The starting design was a 64-residue minibinder of three helices, set against a bacterial polymerase beta nucleotidyltransferase domain-containing protein.

Target sequence: MNLIKSIQRTIKKDSRVVFAYLYGSVLEGDKYRDIDIGIYITEGHDPFIVSSNIETALSAETGISPDNFDIRVINQVSSLLYLRRVINGQLLVDKDLDLRGDFIESFSMQYRESEGVLMEAYRCI

Starting binder sequence: SEQFREAIKALVREFIIDGIDDPAEREELGKEFLEAVLELLAPFGNIEQIKKVTEEVLDEALNQ

Folding the sequences together gives this model.
């Protein structure tokens, strides 16, 4: 079982995860230091608890040190460049196509709005 | 140009800082931010001023 398939299977088993992306240097084929995963979870769960649970499960399944996993809940992340890195990565799990589509559309609208703010400010140079 | 500088500051917060605590990650995102700004604005000119102001704002915001 290759690493990505093991990660997909492990994360898919967690009923709290709605969708998840693999991103960062592991996708670029480099000798990686961290395995970066962004997860969108159902409401009513503590992001720290969920991310810690998944880190532990991934370590147990893969034999890789938990310190090598960077699991981040993305439900409330507002950093637009971080989110761009995540959604341009590899989709691992998608249990709700419409919810994920709405998330991506919201990001795209915010990104475009911010570009508009920058264009307007440029006119004041 | 003060209005442009203030817009860059606000966008650095929105694009990079909020939700990101790791300095190395912020530095990587800062490089991506500069590239995105230049890609958007370079067709309109003032590339050296845009780059200078953006790099100054990034340095102030991210290298604390």
């Amino acid at each position: 079982m290759n690493l990505i398939k093991s990660i997909q299977r492990t994360i898919k088993k967690d009923s709290r995860v709605v969708f998840a992306y693999l991103y960062g240097s592991v996708l670029e084929g480099d000798k990686y230091r961290d395995i970066d995963i962004g997860i969108y979870i159902t409401e009513g769960h503590d992001p720290f608890i969920v991310s810690s649970n998944i880190e532990t499960a991934l370590s147990a399944e893969t034999g890789i040190s938990p310190d090598n996993f960077d699991i981040r809940v993305i439900n409330q992340v507002s950093s637009l460049l971080y989110l761009r890195r995540v959604i341009n990565g590899q989709l691992l799990v998608d249990k709700d196509l419409d919810l994920r589509g709405d998330f991506i559309e919201s990001f795209s609208m915010q990104y475009r709005e911010s570009e508009g703010v920058l264009m307007e400010a440029y006119r004041c140079i | 140009s003060e209005q442009f500088r203030e817009a860059i500051k606000a966008l650095v917060r929105e694009f990079i800082i909020d939700g990101i605590d790791d300095p190395a990650e912020r530095e990587e995102l800062g490089k991506e931010f500069l590239e995105a700004v230049l890609e958007l604005l370079a067709p309109f000119g003032n590339i050296e001023q845009i780059k200078k102001v953006t790099e100054e704002v990034l340095d102030e915001a991210l290298n604390q």

Every structure and every effect on binding described here came from computational prediction, and none was measured.

The binder's first two helices covered two neighbouring patches of the target. At one, binder F15, I20, L29 and F33 gathered around target S79, L80, L81 and Y82, flanked by salt bridges from binder E25 to target R72 and from binder E28 to target R85. At the other, binder F4, I8, L11, V37, L40, L41, F44 and I50 enclosed the target helix bearing L118, M119 and Y122. Each trial made one or two swaps in the incumbent, the best design up to that point, and was judged against it.

The first trial made the swap L40F in the binder's second helix, where the leucine lay against target E115, L118 and M119. Predicted binding was essentially unchanged, and the starting design was kept. The ring touched the same three residues. Binder S1 and Q49 reached target I125, while hydrogen bonds to target S114 and L81 disappeared, so small gains and losses may have cancelled.

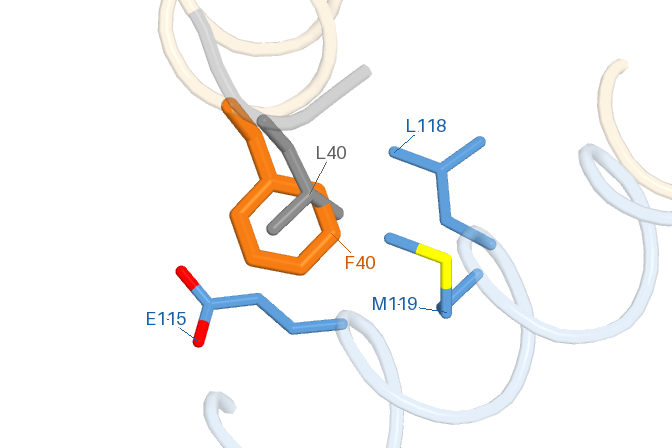
The L40F swap beside target E115, L118 and M119, with the old side chain in gray, the new one in orange and target residues in blue. Only one of the repeated predictions is pictured each time, with dashes for its possible hydrogen bonds; the discussion ignores those that don't recur across predictions.

Trial 2 combined E14K and Q49K. In the first helix, E14 had rested on target L80 and hydrogen-bonded to target S114; in the third, Q49 had only grazed target I125. The pair gave a predicted gain and became the incumbent. K14 kept the L80 contact without the S114 bond, and K49 settled against I125, as did binder N46. Lysine's long hydrocarbon stem can cover nonpolar surface, and the added positive charge may have suited a target helix carrying E113 and E115. Neither swap was tested alone.

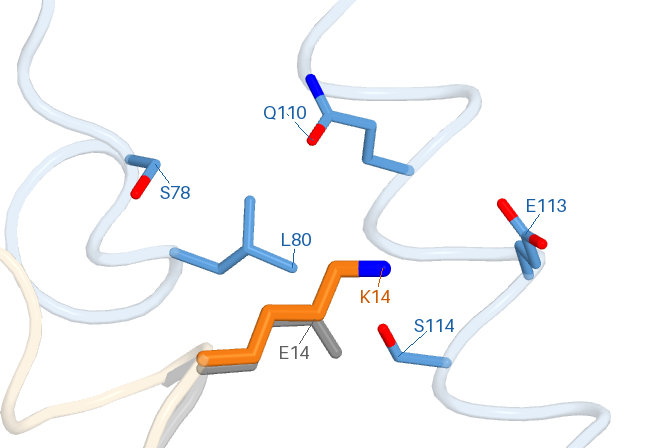
The E14K swap with target S78, L80, Q110, E113 and S114.

Trial 3 introduced Q3F and L41Y. Q3, near the binder's N-terminus, had touched target C124, and L41 in the second helix had packed against target L118, M119 and Y122. The variant underperformed badly in silico. Both new residues kept those partners, and Y41 added a hydrogen bond to the L118 backbone. However, binder F4 lost target Y122, I8 lost L118 and N46 lost I125. A tyrosine may have been too bulky for this close-packed cluster, though Q3F could share the blame.

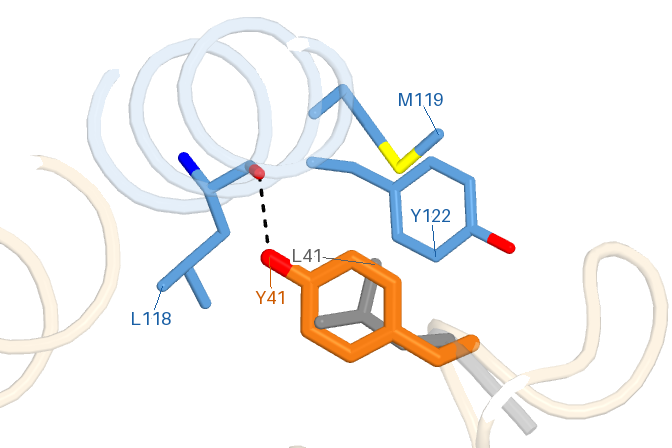
The L41Y swap with target L118, M119 and Y122.

Trial 4 replaced two acids through D18M and E25M. D18, in the loop after the first helix, had brushed target S78 and S79, while E25 held the salt bridge to target R72. The variant performed on a par with the incumbent in silico and was set aside. M18 formed backbone hydrogen bonds with S78 and S79, and M25 lay against target Y82. Binder D22 took over the bridge to R72, which plausibly helped to offset the missing glutamate.

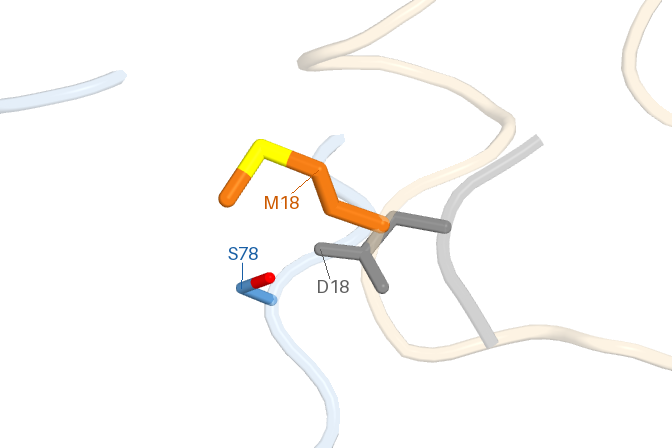
The D18M swap beside target S78.

In trial 5, F15Y accompanied E32D. F15 had nestled among target L80, L81, Y111 and S114, its backbone bonded to S79 and L81. E32, in the second helix, had touched L81 and paired with target R84. The result was a large predicted loss. Y15 hydrogen-bonded to S114 but gave up Y111 and the backbone bond to L81, and the shorter D32 lost both its partners, barely reaching target R85. A hydroxyl in a largely nonpolar pocket and an acid with too little reach were both plausible causes.

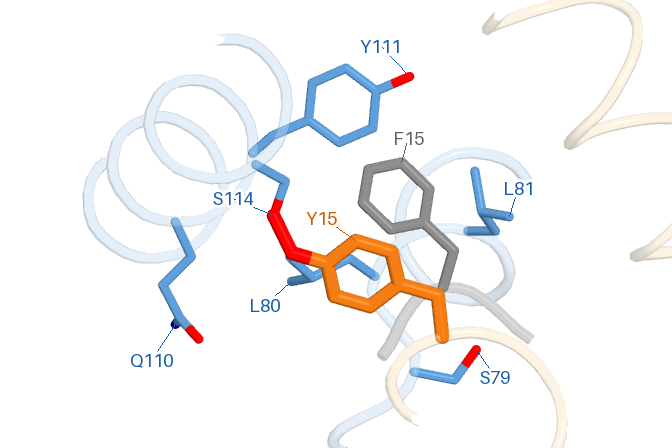
The F15Y swap among target S79, L80, L81, Q110, Y111 and S114.

Trial 6 tested E48D at a third-helix position with no persistent target contact. Predicted binding stayed level, and the swap was not retained. The aspartate made no lasting contact either, as might be expected when an acid is shortened away from the interface.

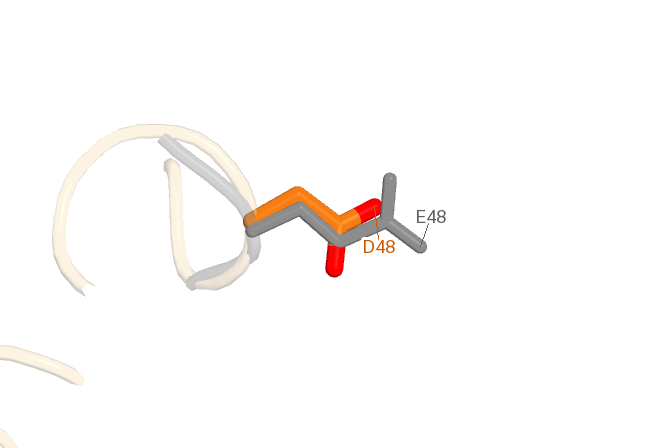
The E48D swap, with no target residue near enough to be drawn.

Trial 7 made the swap A36V in the second helix, where the alanine had just grazed target Y111. This design outperformed the incumbent by a wide margin in silico and replaced it. The valine lay at the edge of contact with target L81, R84 and Y111. Its two extra methyl groups may have filled a gap between the two patches, although such light contacts did not fully explain the size of the gain.

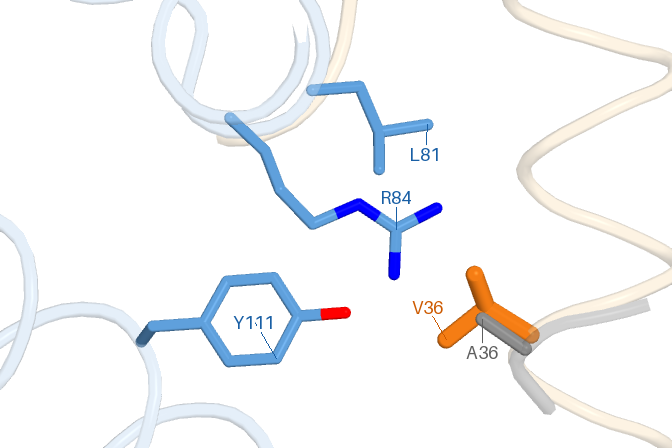
The A36V swap with target L81, R84 and Y111.

Trial 8 paired K14L with L29I. K14 had lain against target L80 and shared a backbone hydrogen bond with it, and L29 in the second helix had touched target L81. Predicted binding was much weaker. I29 still met L81, but L14 left L80 and only skimmed target S78. Backbone bonds from binder F15 and D18 to target L81, S78 and S79 also vanished. Either swap might have displaced the end of the first helix and the following loop from this stretch of target backbone.

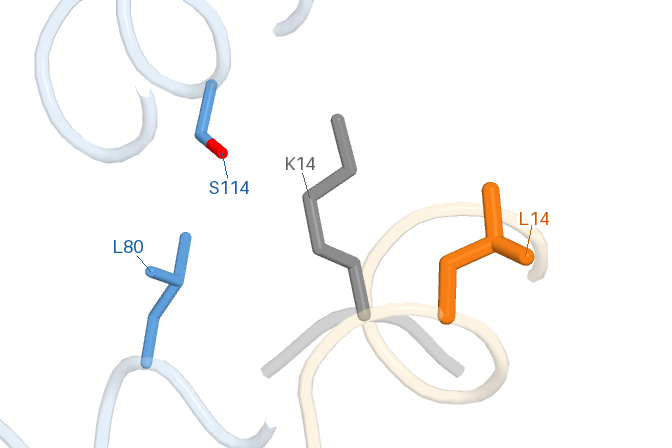
The K14L swap with target L80 and S114.

Trial 9 brought L40F together with N46Q. L40 still sat against target E115, L118 and M119, while N46, in the loop before the third helix, hydrogen-bonded to target Y122 and touched I125. The variant was expected to be a weaker binder. F40 kept the leucine's partners and Q46 kept I125, but the bond to Y122 was gone. Glutamine's extra methylene may have misplaced the amide, though its effect could not be separated from that of the ring.

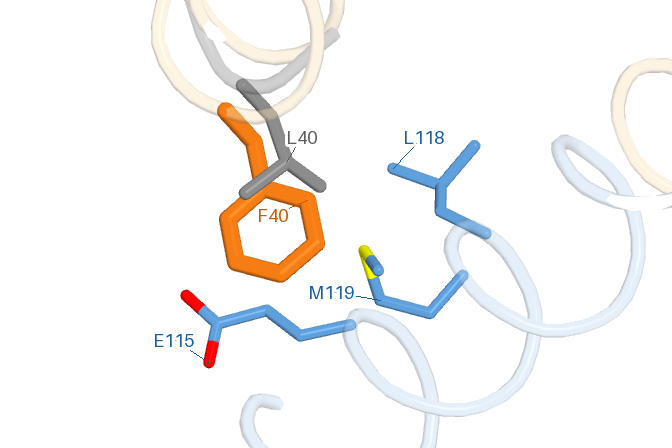
The L40F swap of trial 9 beside target E115, L118 and M119.

Trial 10 applied E28D and K31D to second-helix residues that had no consistent target contact in the incumbent. There was no clear predicted gain or loss, so neither was kept. D31 remained out of contact, while D28 and binder E32 both formed salt bridges with target R85, and binder L29 touched it too. Exposed ion pairs compete with water, which may be why these added so little.

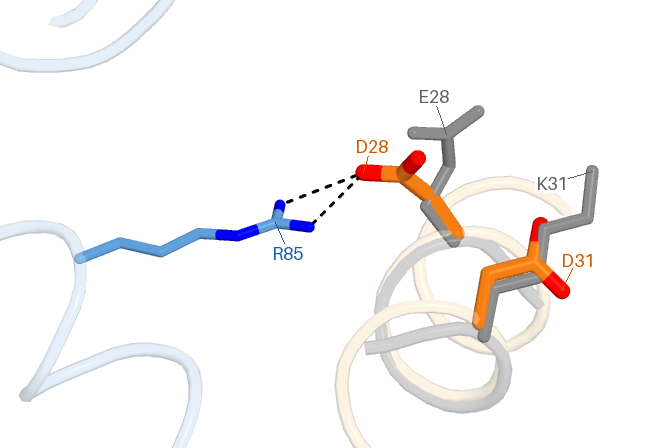
The E28D and K31D swaps with target R85.

Trial 11 tried L40K, putting a charge where the leucine met target E115, L118 and M119. It matched the incumbent in silico without displacing it. The lysine retained all three contacts, and binder L11 picked up target V117. No salt bridge to E115 appeared, so the flexible stem probably just stood in for the leucine.

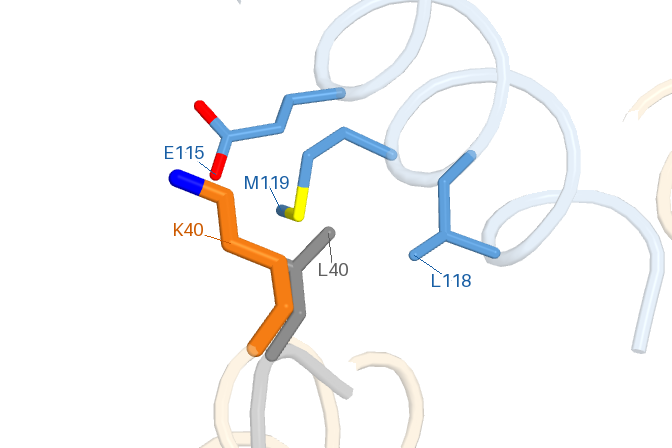
The L40K swap with target E115, L118 and M119.

Trial 12 joined E28D, at a position lacking stable contacts, to L40F, at the leucine facing target E115, L118 and M119. This brought a predicted loss. The salt bridges to target R85 returned, but F40 traded M119 for target Y111, and binder K49 left target I125. Since E28D had been tolerated alongside K31D, the ring was the likelier cause.

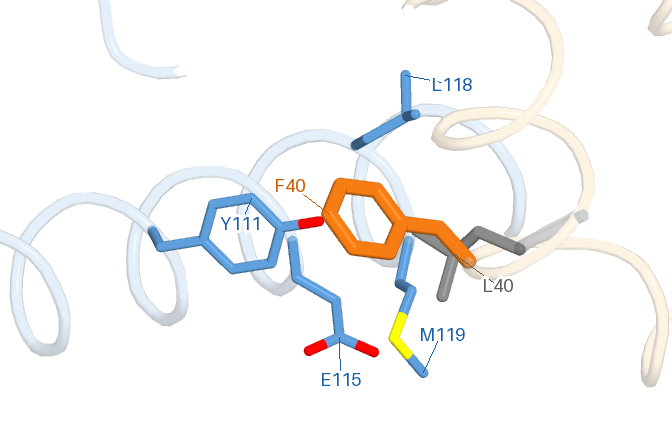
The L40F swap of trial 12 with target Y111, E115, L118 and M119.

Trial 13 combined E32A with L40F, altering the glutamate that touched target L81 and paired with R84, and the leucine beside target E115, L118 and M119. The variant underperformed in silico. A32 could form no salt bridge and scarcely reached either partner, while F40 again exchanged M119 for Y111. Binder Q3 lost target C124, F4 shifted from target A121 to L118, and F44 lost its backbone bond to target Y122. Either swap could have contributed.

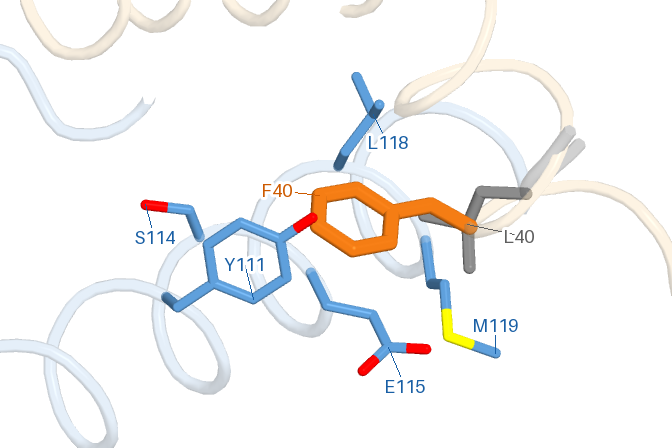
The L40F swap of trial 13 with target Y111, S114, E115, L118 and M119.

Trial 14 used E25Q to remove the charge that paired with target R72, while keeping the side chain's size. Predicted binding was weaker. The glutamine made only glancing contact with target R72 and Y82, which suggested that this ion pair mattered. Unlike in trial 4, no other acid stepped in to replace it.

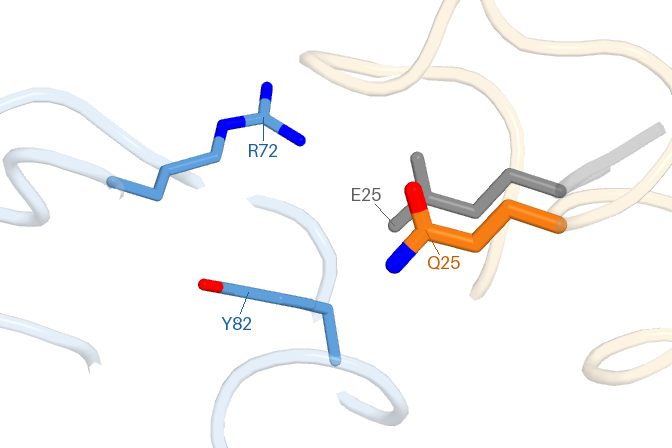
The E25Q swap with target R72 and Y82.

Trial 15 changed two phenylalanines through F15M and F33Y. F15 had occupied the pocket of target L80, L81, Y111 and S114, and F33 in the second helix had leaned on L81. Predicted binding was comparable, and the incumbent stood. M15 lost S114 but preserved the other contacts and both backbone bonds, and Y33 stayed on L81. Binder L11 and L29 gained target V117 and Y82, respectively. A flexible nonpolar side chain apparently could do the ring's job at position 15.

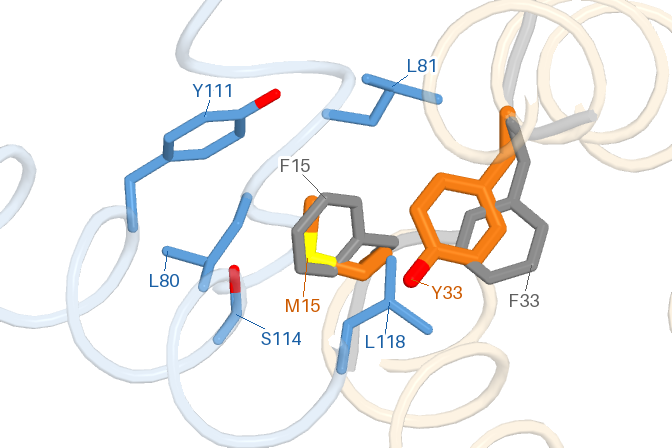
The F15M and F33Y swaps with target L80, L81, Y111, S114 and L118.

Trial 16 made S1F and F44A. The N-terminal serine had hydrogen-bonded to the backbone of target C124, and F44, at the end of the second helix, had covered target M119 and Y122. The variant was expected to be a far weaker binder. A44 still touched Y122 and kept its backbone bond but no longer reached M119. F1 moved onto target I125, which binder K49 left. Uncovering the methionine was a likely cost, although the lost serine bond may also have counted.

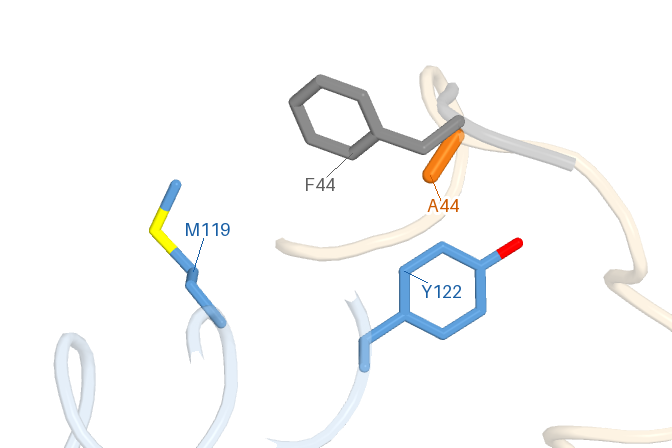
The F44A swap with target M119 and Y122.

Trial 17 tested L40F alone in the incumbent, where the leucine packed against target E115, L118 and M119. The outcome was a predicted loss. The ring left M119 for Y111, and the changes at binder Q3, F4 and F44 seen in trial 13 recurred, so they did not require E32A. A swap that was neutral in the starting design had therefore become unfavorable. Perhaps V36, one helical turn away, left less room for a rigid ring, though the two backgrounds also differed at positions 14 and 49.

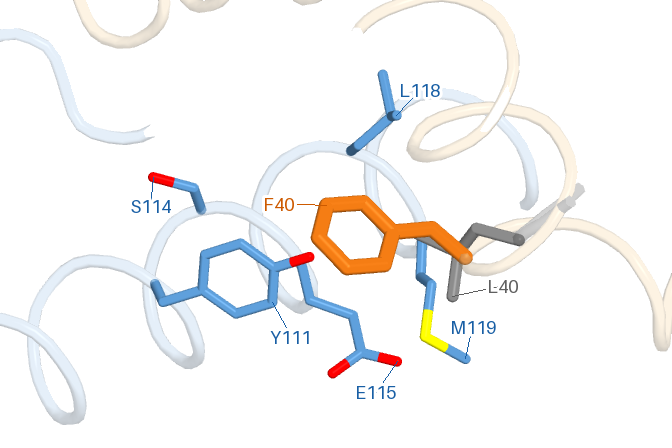
The L40F swap of trial 17 with target Y111, S114, E115, L118 and M119.

Trial 18 made the swap I50V in the third helix, where the isoleucine touched target Y122. Predicted binding hardly changed, and the isoleucine was retained. Valine still reached Y122, so the missing methyl group seemed dispensable.

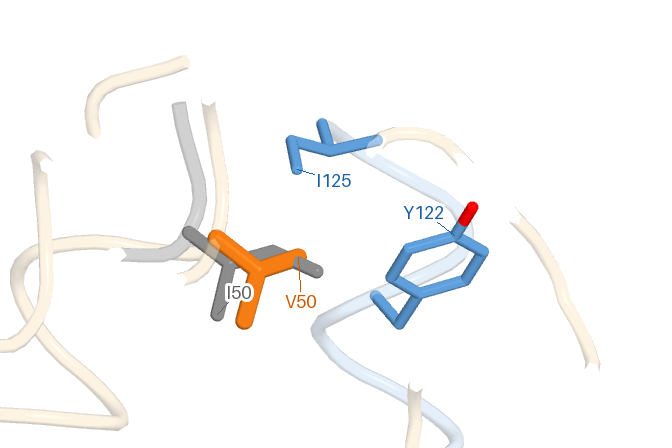
The I50V swap with target Y122 and I125.

The best design overall was the one from trial 7, carrying E14K, A36V and Q49K. It had a confidently modelled interface and was expected to be a much stronger binder than the starting design.

Final binder sequence: SEQFREAIKALVRKFIIDGIDDPAEREELGKEFLEVVLELLAPFGNIEKIKKVTEEVLDEALNQ

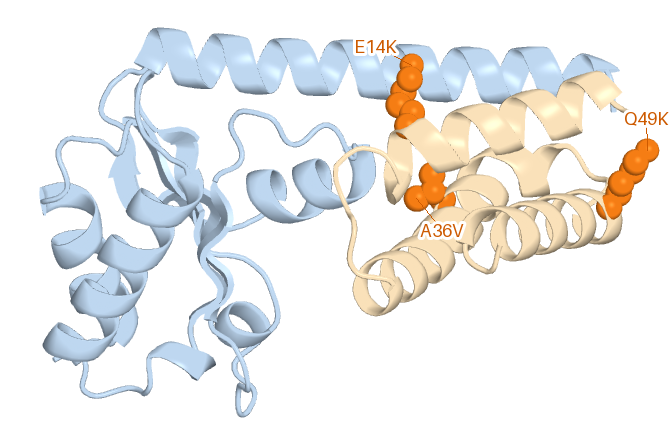
The final complex, with the target in pale blue, the binder in pale orange and the side chains changed by E14K, A36V and Q49K as orange spheres.

For this target, the predictions favored close nonpolar packing over both patches. Around target L80, L81 and Y111, they favored phenylalanine at binder position 15, with methionine tolerated, and valine over alanine at 36. The leading design also kept backbone hydrogen bonds from binder residues 14, 15 and 18 to target S78 through L81. Around target L118, M119 and Y122, it relied on F4, I8, L11 and V37, with leucine at 41 and a large hydrophobic residue at 44. Position 40 accepted leucine or lysine, and position 50 isoleucine or valine.

At the rim, the predictions favored an acid facing target R72 and the pair of lysines at binder positions 14 and 49. Extra salt bridges to target R85 brought no evident benefit. The clearest things to avoid were phenylalanine at 40 in the improved design and an uncompensated loss of charge at 25. Tyrosine at 15 or 41, leucine at 14, a shortened side chain at 32 or 44, and glutamine at 46 all appeared in designs with weaker predicted binding, but each came with a second swap and remained only a suspect.